The target was 7,8-dihydroneopterin aldolase from an unclassified Candidatus Omnitrophota bacterium, and the binder was a 65-residue miniprotein.

Target sequence: MSDKLIITGLAVPCRIGVTEAEREKPQTVWIDLELAIDAEQAATHDDVRQAVDYSAVVETVSRYATARPFNLLETLAEDIASGVLALSSTTHLVLRVTKRALPSIDSASVEIARSREASG

Starting design: DDDELQLFIVFVININGEEREYAIYRRVDEETGEETWYFEVDGEMYEISEEAKDALIALLSYLAN

The predicted pose of the binder on its target:
């Protein structure tokens, strides 16, 4: 089984919603992600250069989530996934984005699984 | 992996503390590139057309957004 880097509960401000009013002010969206990694090389050599860089992942998620307004959670998820998979150290990602919707539901989440295609 | 079901998207809707998951899977025939779609809810899996997949995603997107 492949090793995984797991980030849970990353809170980002995001202008998101199907109406203009919802998009006028940022609202908190929660990001959970799992990255397939090979931790053995970095752990074996105690070498930060061979480790998955958490800071780069967090920065990328935050940058994509705040770069523009979004109508749909799934569009936000796809944009973030594309940005994270562009990092050279990751090949497969499971990503969940969660929004709390007070008027009619407690929360809604969209989860996607995406891979960087190199051979298939 | 070649003909395995691959998760495409899951919508999770939480109402009054009750969570429902609606999952769509894709299978791609490695030799032909043909796609087959599946919808899973309440532990039941249904093969669906591409048109049904698009309609389900639109409906679930409406509920989640």
């Amino acid at each position: 089984m492949s090793d995984k880097l797991i980030i849970t509960g990353l809170a980002v401000p995001c202008r998101i919603g199907v109406t203009e009013a919802e998009r006028e002010k940022p609202q908190t969206v929660w990001i959970d992600l799992e990255l397939a990694i090979d931790a053995e090389q970095a752990a074996t050599h105690d070498d930060v250069r061979q480790a998955v860089d958490y800071s780069a992942v967090v920065e990328t998620v935050s940058r994509y989530a705040t770069a523009r307004p979004f109508n749909l959670l799934e569009t936000l998820a796809e944009d973030i996934a594309s940005g994270v998979l562009a990092l050279s150290s990751t090949t497969h990602l499971v990503l969940r984005v969660t929004k709390r919707a007070l008027p009619s539901i407690d929360s809604a989440s969209v989860e996607i699984a995406r891979s960087r295609e190199a051979s298939g | 992996d070649d003909d395995e079901l691959q998760l495409f998207i899951v919508f999770v809707i939480n109402i009054n503390g009750e969570e429902r998951e609606y999952a769509i899977y894709r299978r791609v025939d490695e030799e032909t590139g043909e796609e087959t779609w599946y919808f899973e809810v309440d532990g039941e899996m249904y093969e669906i057309s591409e048109e049904a997949k698009d309609a389900l995603i639109a409906l679930l997107s409406y509920l989640a957004n």

The binder's first strand lay along the target's D106 to R114 strand, paired through backbone hydrogen bonds from V10, V12 and N14, with more from F8, N16 and G17 at the ends. Binder side chains I9, F11, I13 and I15 covered the target's I112, V110 and I105, while S61 and the terminal N65 hydrogen-bonded to the target's E74. All structures and outcomes here were computed, and none was measured in an experiment.

Each mutant was compared with the template, the best design up to that point.

## Mutant 1: F8W

F8W, in the binder's first strand, was predicted to be helpful and entered the template. Both residues made a backbone hydrogen bond to the target's R114 and rested against it. The broader indole ring may have covered the arginine better, although no new contact appeared.

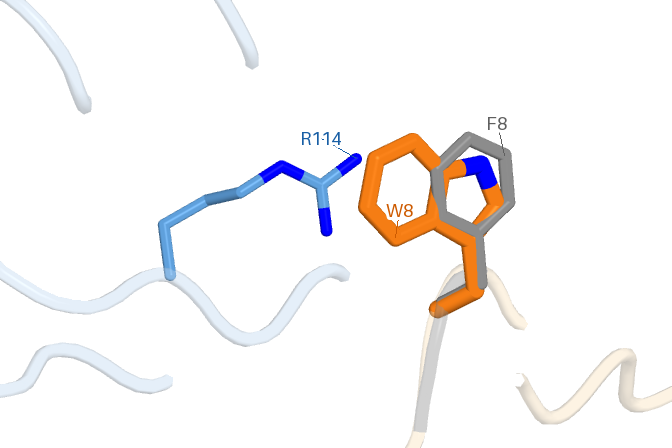
F8W beside R114, with the old side chain gray, the new one orange and target residues blue. Here and below, any dashes link polar atoms that lie close in one sampled model; the text goes by what most predictions agree on, which may be fewer bonds.

## Mutant 2: F11W and A64E

Together, F11W and A64E came out far behind in the prediction, with no reliable bound structure. In the template, F11 had lain against the target's E74 and V110, and helix residue A64 had grazed its L73, I105 and A108. Extra bulk or a charge in these largely nonpolar surroundings could have been responsible.

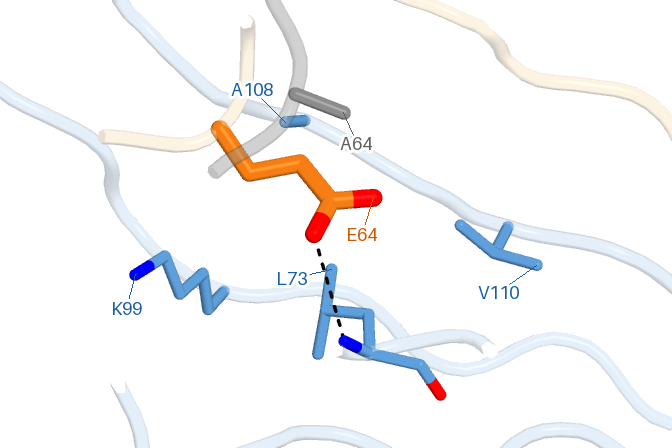
A64E with target residues L73, K99, A108 and V110.

## Mutant 3: F39L

Predicted affinity was lower with F39L, in the binder's third strand. Neither residue touched the target consistently, and binder V10 even gained contact with the target's E111, so the contacts did not explain the loss.

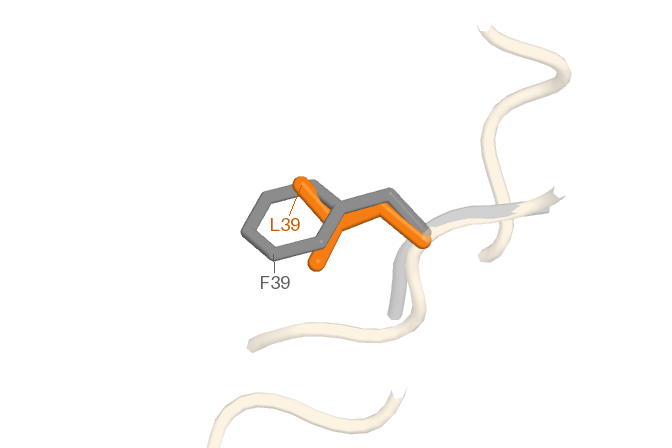
F39L, with no target residue near enough to draw.

## Mutant 4: I9K

I9K was computed to be unfavorable. Lysine kept the isoleucine's contacts with the target's V110 and I112, but brought a positive charge close to R114. Repulsion, and the cost of placing a charge on a hydrophobic patch, were plausible causes.

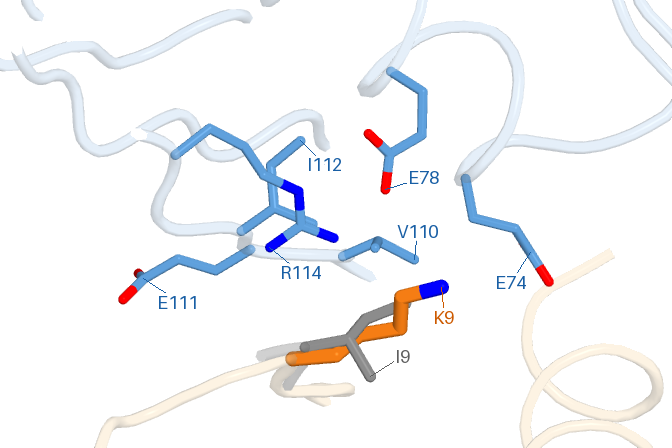
I9K among target residues E74, E78, V110, E111, I112 and R114.

## Mutant 5: A64F

A64F was predicted to be very harmful. The ring pressed on the target's A108, which alanine had only brushed, but binder V12 lost contact with S109 and binder N65 lost its hydrogen bond to E74. The ring was probably too large and displaced its neighbors.

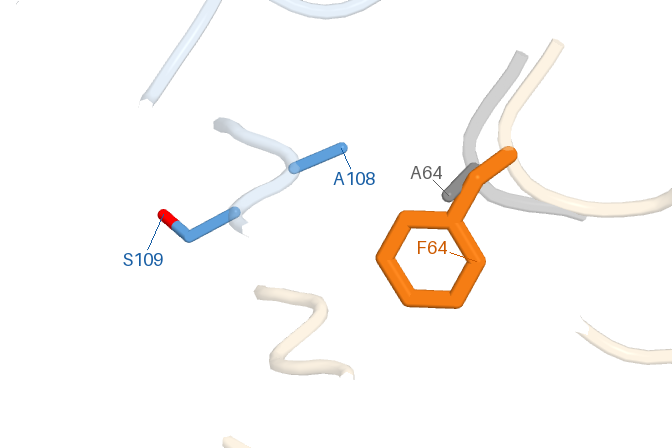
A64F next to target residues A108 and S109.

## Mutant 6: F11I

With F11I, predicted affinity was much lower, and the binder could not be placed with confidence. Phenylalanine had spanned the target's E74 and V110. Isoleucine is also hydrophobic, so the loss suggested that the ring's reach or flat shape mattered.

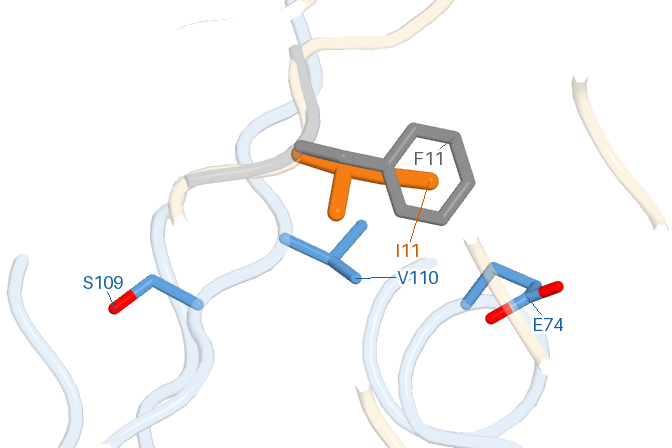
F11I with target residues E74, S109 and V110.

## Mutant 7: N65W

The prediction put N65W far behind and gave it no dependable placement. The terminal asparagine had rested on the target's L72 and hydrogen-bonded to E74 and the backbone of L73. A bulky indole was unlikely to reproduce that compact polar arrangement.

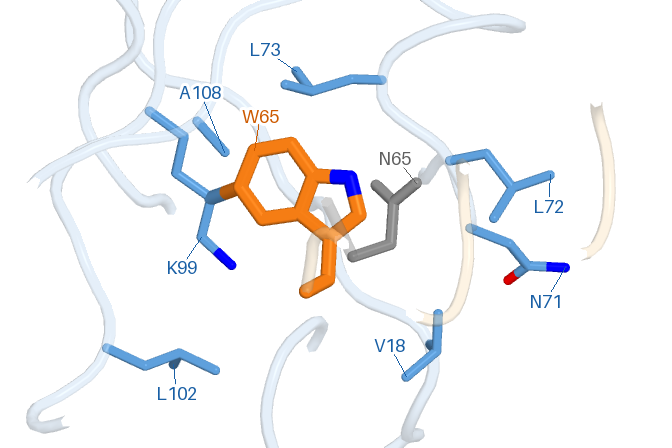
N65W with target residues V18, N71, L72, L73, K99, L102 and A108.

## Mutant 8: F11I and L63F

Combining F11I with L63F was computed to be strongly unfavorable, and the binding mode was again uncertain. Helix residue L63 had made only glancing contact with the target's I105. A ring there did not make up for the one removed at position 11, and its own effect remained unknown.

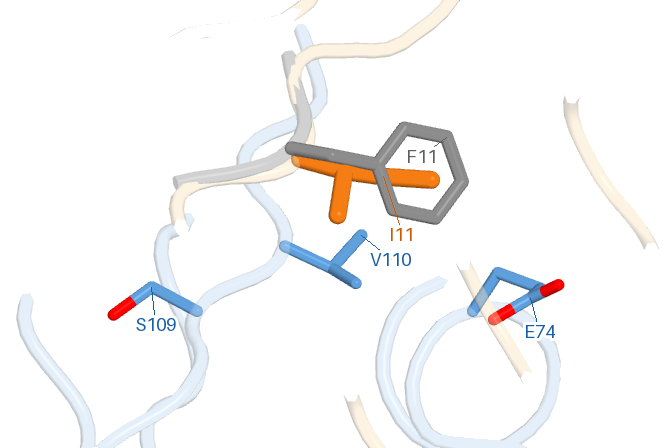
F11I, from the double mutant, with target residues E74, S109 and V110.

## Mutant 9: N14A and N65Q

N14A with N65Q came out behind in the prediction. Binder A14 kept the backbone bonds to the target's D106 and S107 but no longer packed against them. The longer Q65 left L72, L73 and E74 and bonded to the backbone of the target's V18.

Binder I9 and I57 gained contact with E74, and S61 with L72, while L7 and V12 lost A113 and S109. The binder seemed to have shifted, through either change or both.

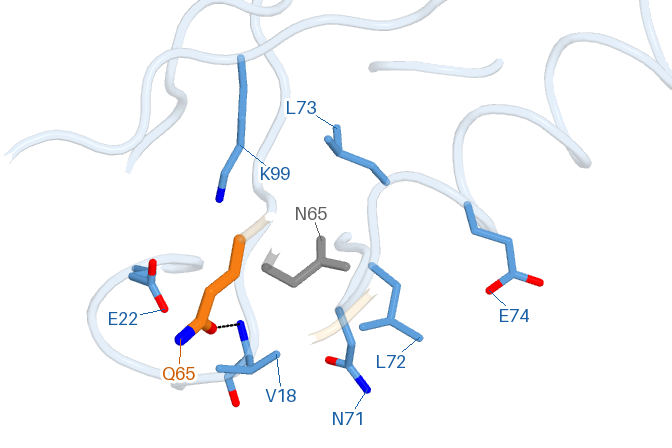
N65Q with target residues V18, E22, N71, L72, L73, E74 and K99.

## Mutant 10: V12A and N65L

Predicted affinity was far lower for V12A with N65L. Binder A12 still paired with the backbone of the target's S109 but lost the side-chain packing. L65 touched the target's V18 and L72 without asparagine's hydrogen bonds, and binder F11 lost contact with E74. Both changes removed interactions, so neither could be blamed alone.

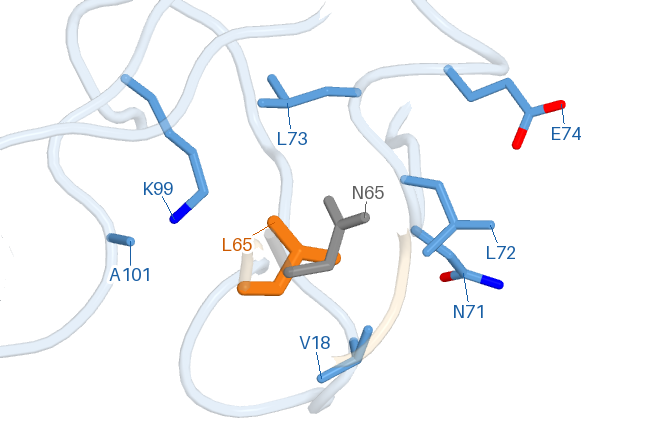
N65L with target residues V18, N71, L72, L73, E74, K99 and A101.

## Mutant 11: A64V

A64V was computed to be favorable and joined W8 in the template. Valine turned a marginal contact with the target's A108 into steady packing, although binder F11 no longer touched E74. It apparently filled a space that phenylalanine had overfilled.

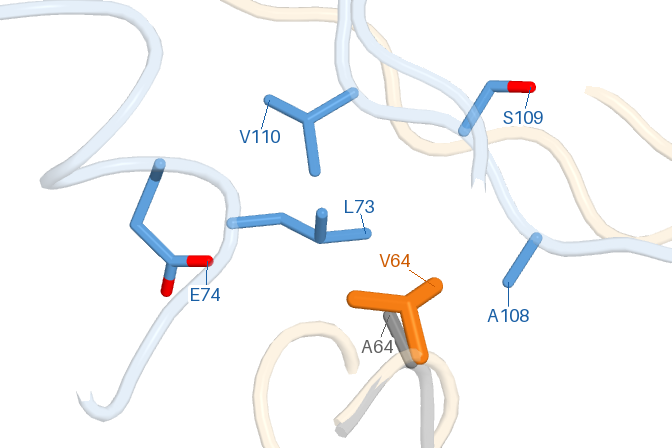
A64V with target residues L73, E74, A108, S109 and V110.

## Mutant 12: E19N

E19N, in the binder's second strand, was predicted to be harmful. Glutamate had just reached the target's R96, whereas asparagine made no lasting contact. A lost charge attraction may have mattered, though so faint a contact was thin evidence.

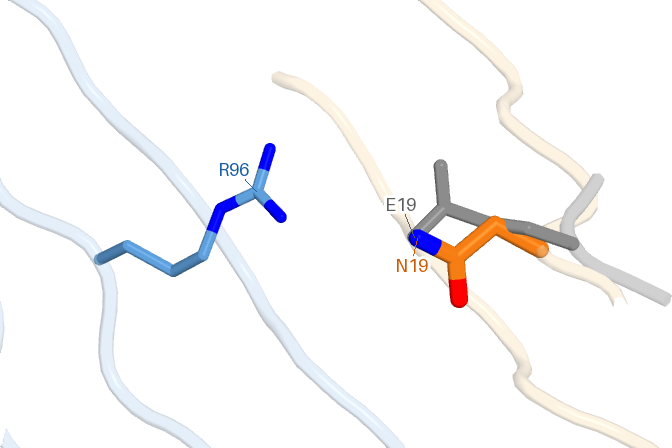
E19N near the target's R96.

## Mutant 13: I15E

The prediction placed I15E behind the template. Isoleucine had covered the target's I105, while glutamate only skimmed S104 and D106. The change probably traded useful hydrophobic contact for a negative charge near an aspartate.

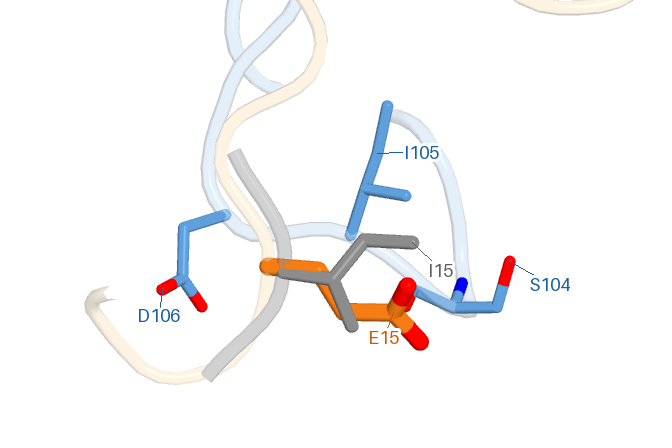
I15E with target residues S104, I105 and D106.

## Mutant 14: V64I

V64I was predicted to be harmless but no improvement, so valine stayed. Isoleucine kept the contact with the target's A108 and also reached L73. The site seemed to have room for another carbon without rewarding it.

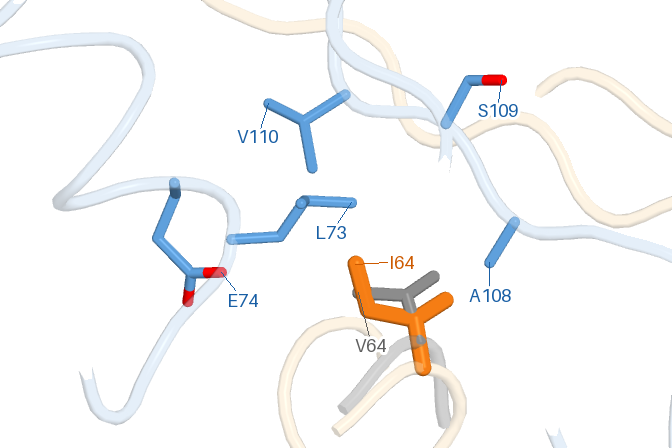
V64I with target residues L73, E74, A108, S109 and V110.

## Mutant 15: V12N and N14I

V12N with N14I left predicted affinity about level, and neither was kept. Binder N12 lost its packing on the target's S109, I14 touched D106 as asparagine had, and both retained their backbone bonds. These positions may have been tolerant because the main chain did the pairing, or the two effects may have cancelled.

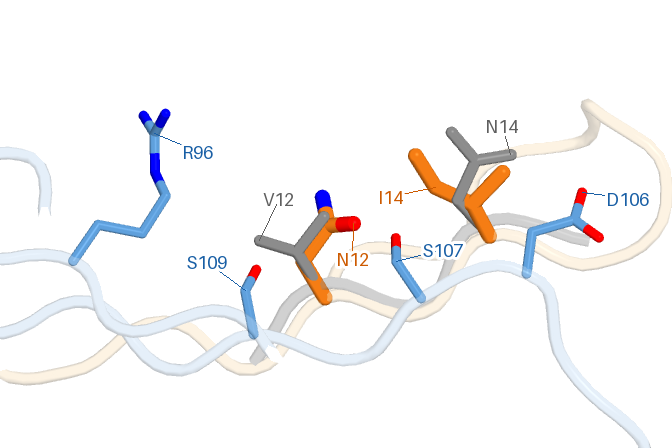
V12N and N14I with target residues R96, D106, S107 and S109.

## Mutant 16: L7F and F11E

L7F with F11E was computed to be unfavorable. Binder F7 added the target's V94, E111 and I112 to leucine's contact with A113. E11 gave up V110 and lay against the target's E74, like charge against like. That repulsion was the likelier cause, but L7F was never tried alone.

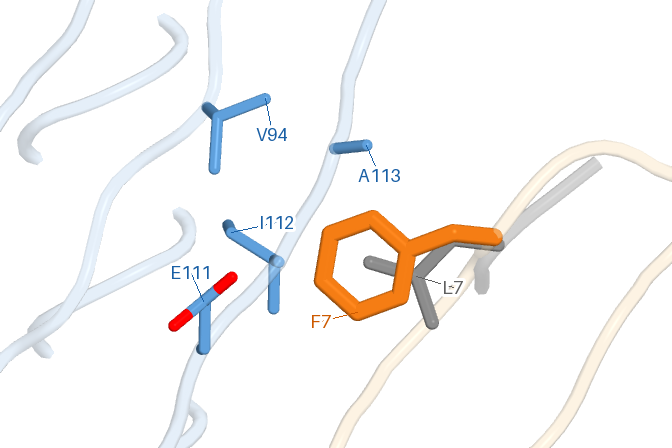
L7F with target residues V94, E111, I112 and A113.

## Mutant 17: F11W

On its own, F11W had lower predicted affinity. Tryptophan hydrogen-bonded to the target's E74 but left V110, and binder V12 lost its packing on S109. The new bond apparently did not repay the poorer fit. The loss was milder than with A64E alongside, though the template now differed at position 64.

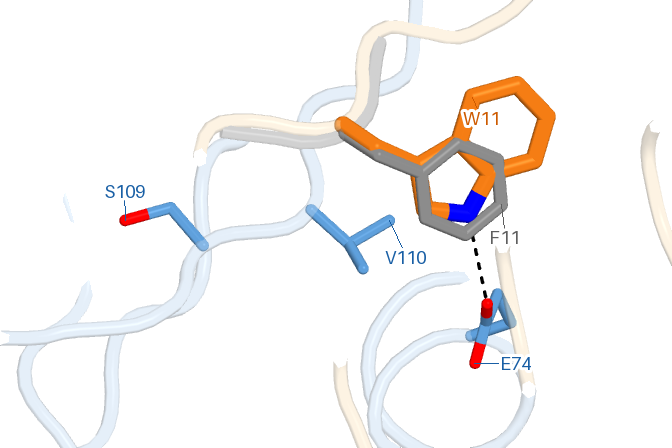
F11W with target residues E74, S109 and V110.

## Mutant 18: V10K and V12I

V10K with V12I came out ahead in the prediction, and both were kept. Binder K10 retained the backbone pairing with the target's E111 but lost valine's packing and sat near the like-charged R96. I12 bonded to and packed on S109 as valine had. Isoleucine may have covered S109 more fully, but the contacts did not explain the gain or show which change produced it.

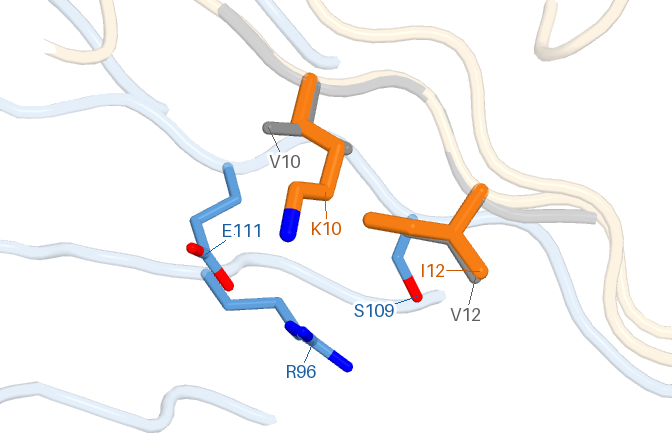
V10K and V12I with target residues R96, S109 and E111.

## The resulting design

The best design carried F8W, V10K, V12I and A64V. It came out far ahead of the start in the prediction, with a confidently modelled interface.

Final sequence: DDDELQLWIKFIININGEEREYAIYRRVDEETGEETWYFEVDGEMYEISEEAKDALIALLSYLVN

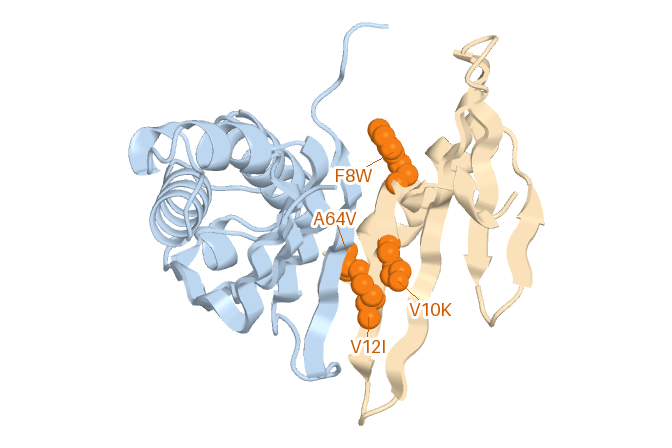
The final complex, with the target pale blue, the binder pale orange and the changed side chains as orange spheres.

## What the target wants

The predictions favored a binder strand running along the target's D106 to R114, paired through the backbone at binder positions 10, 12 and 14. Side chains there appeared to have some latitude, though they were changed only in pairs. The intervening positions favored hydrophobic residues: isoleucine at 9 over V110 and I112, phenylalanine at 11 over V110, and isoleucine at 15 over I105, where the untested I13 also sat. Tryptophan at 8 suited R114.

At the binder's C-terminus, the predictions favored valine or isoleucine at 64 against the target's A108. They also favored asparagine at 65, bonding to the L73 backbone and, along with S61, to E74. Binder E19 and F39 were worth keeping despite little or no contact.

The predictions argued against lysine at 9, glutamate at 15, large rings at 64 or 65, and every replacement tried for F11. An added contact was not enough when its neighbors lost their fit.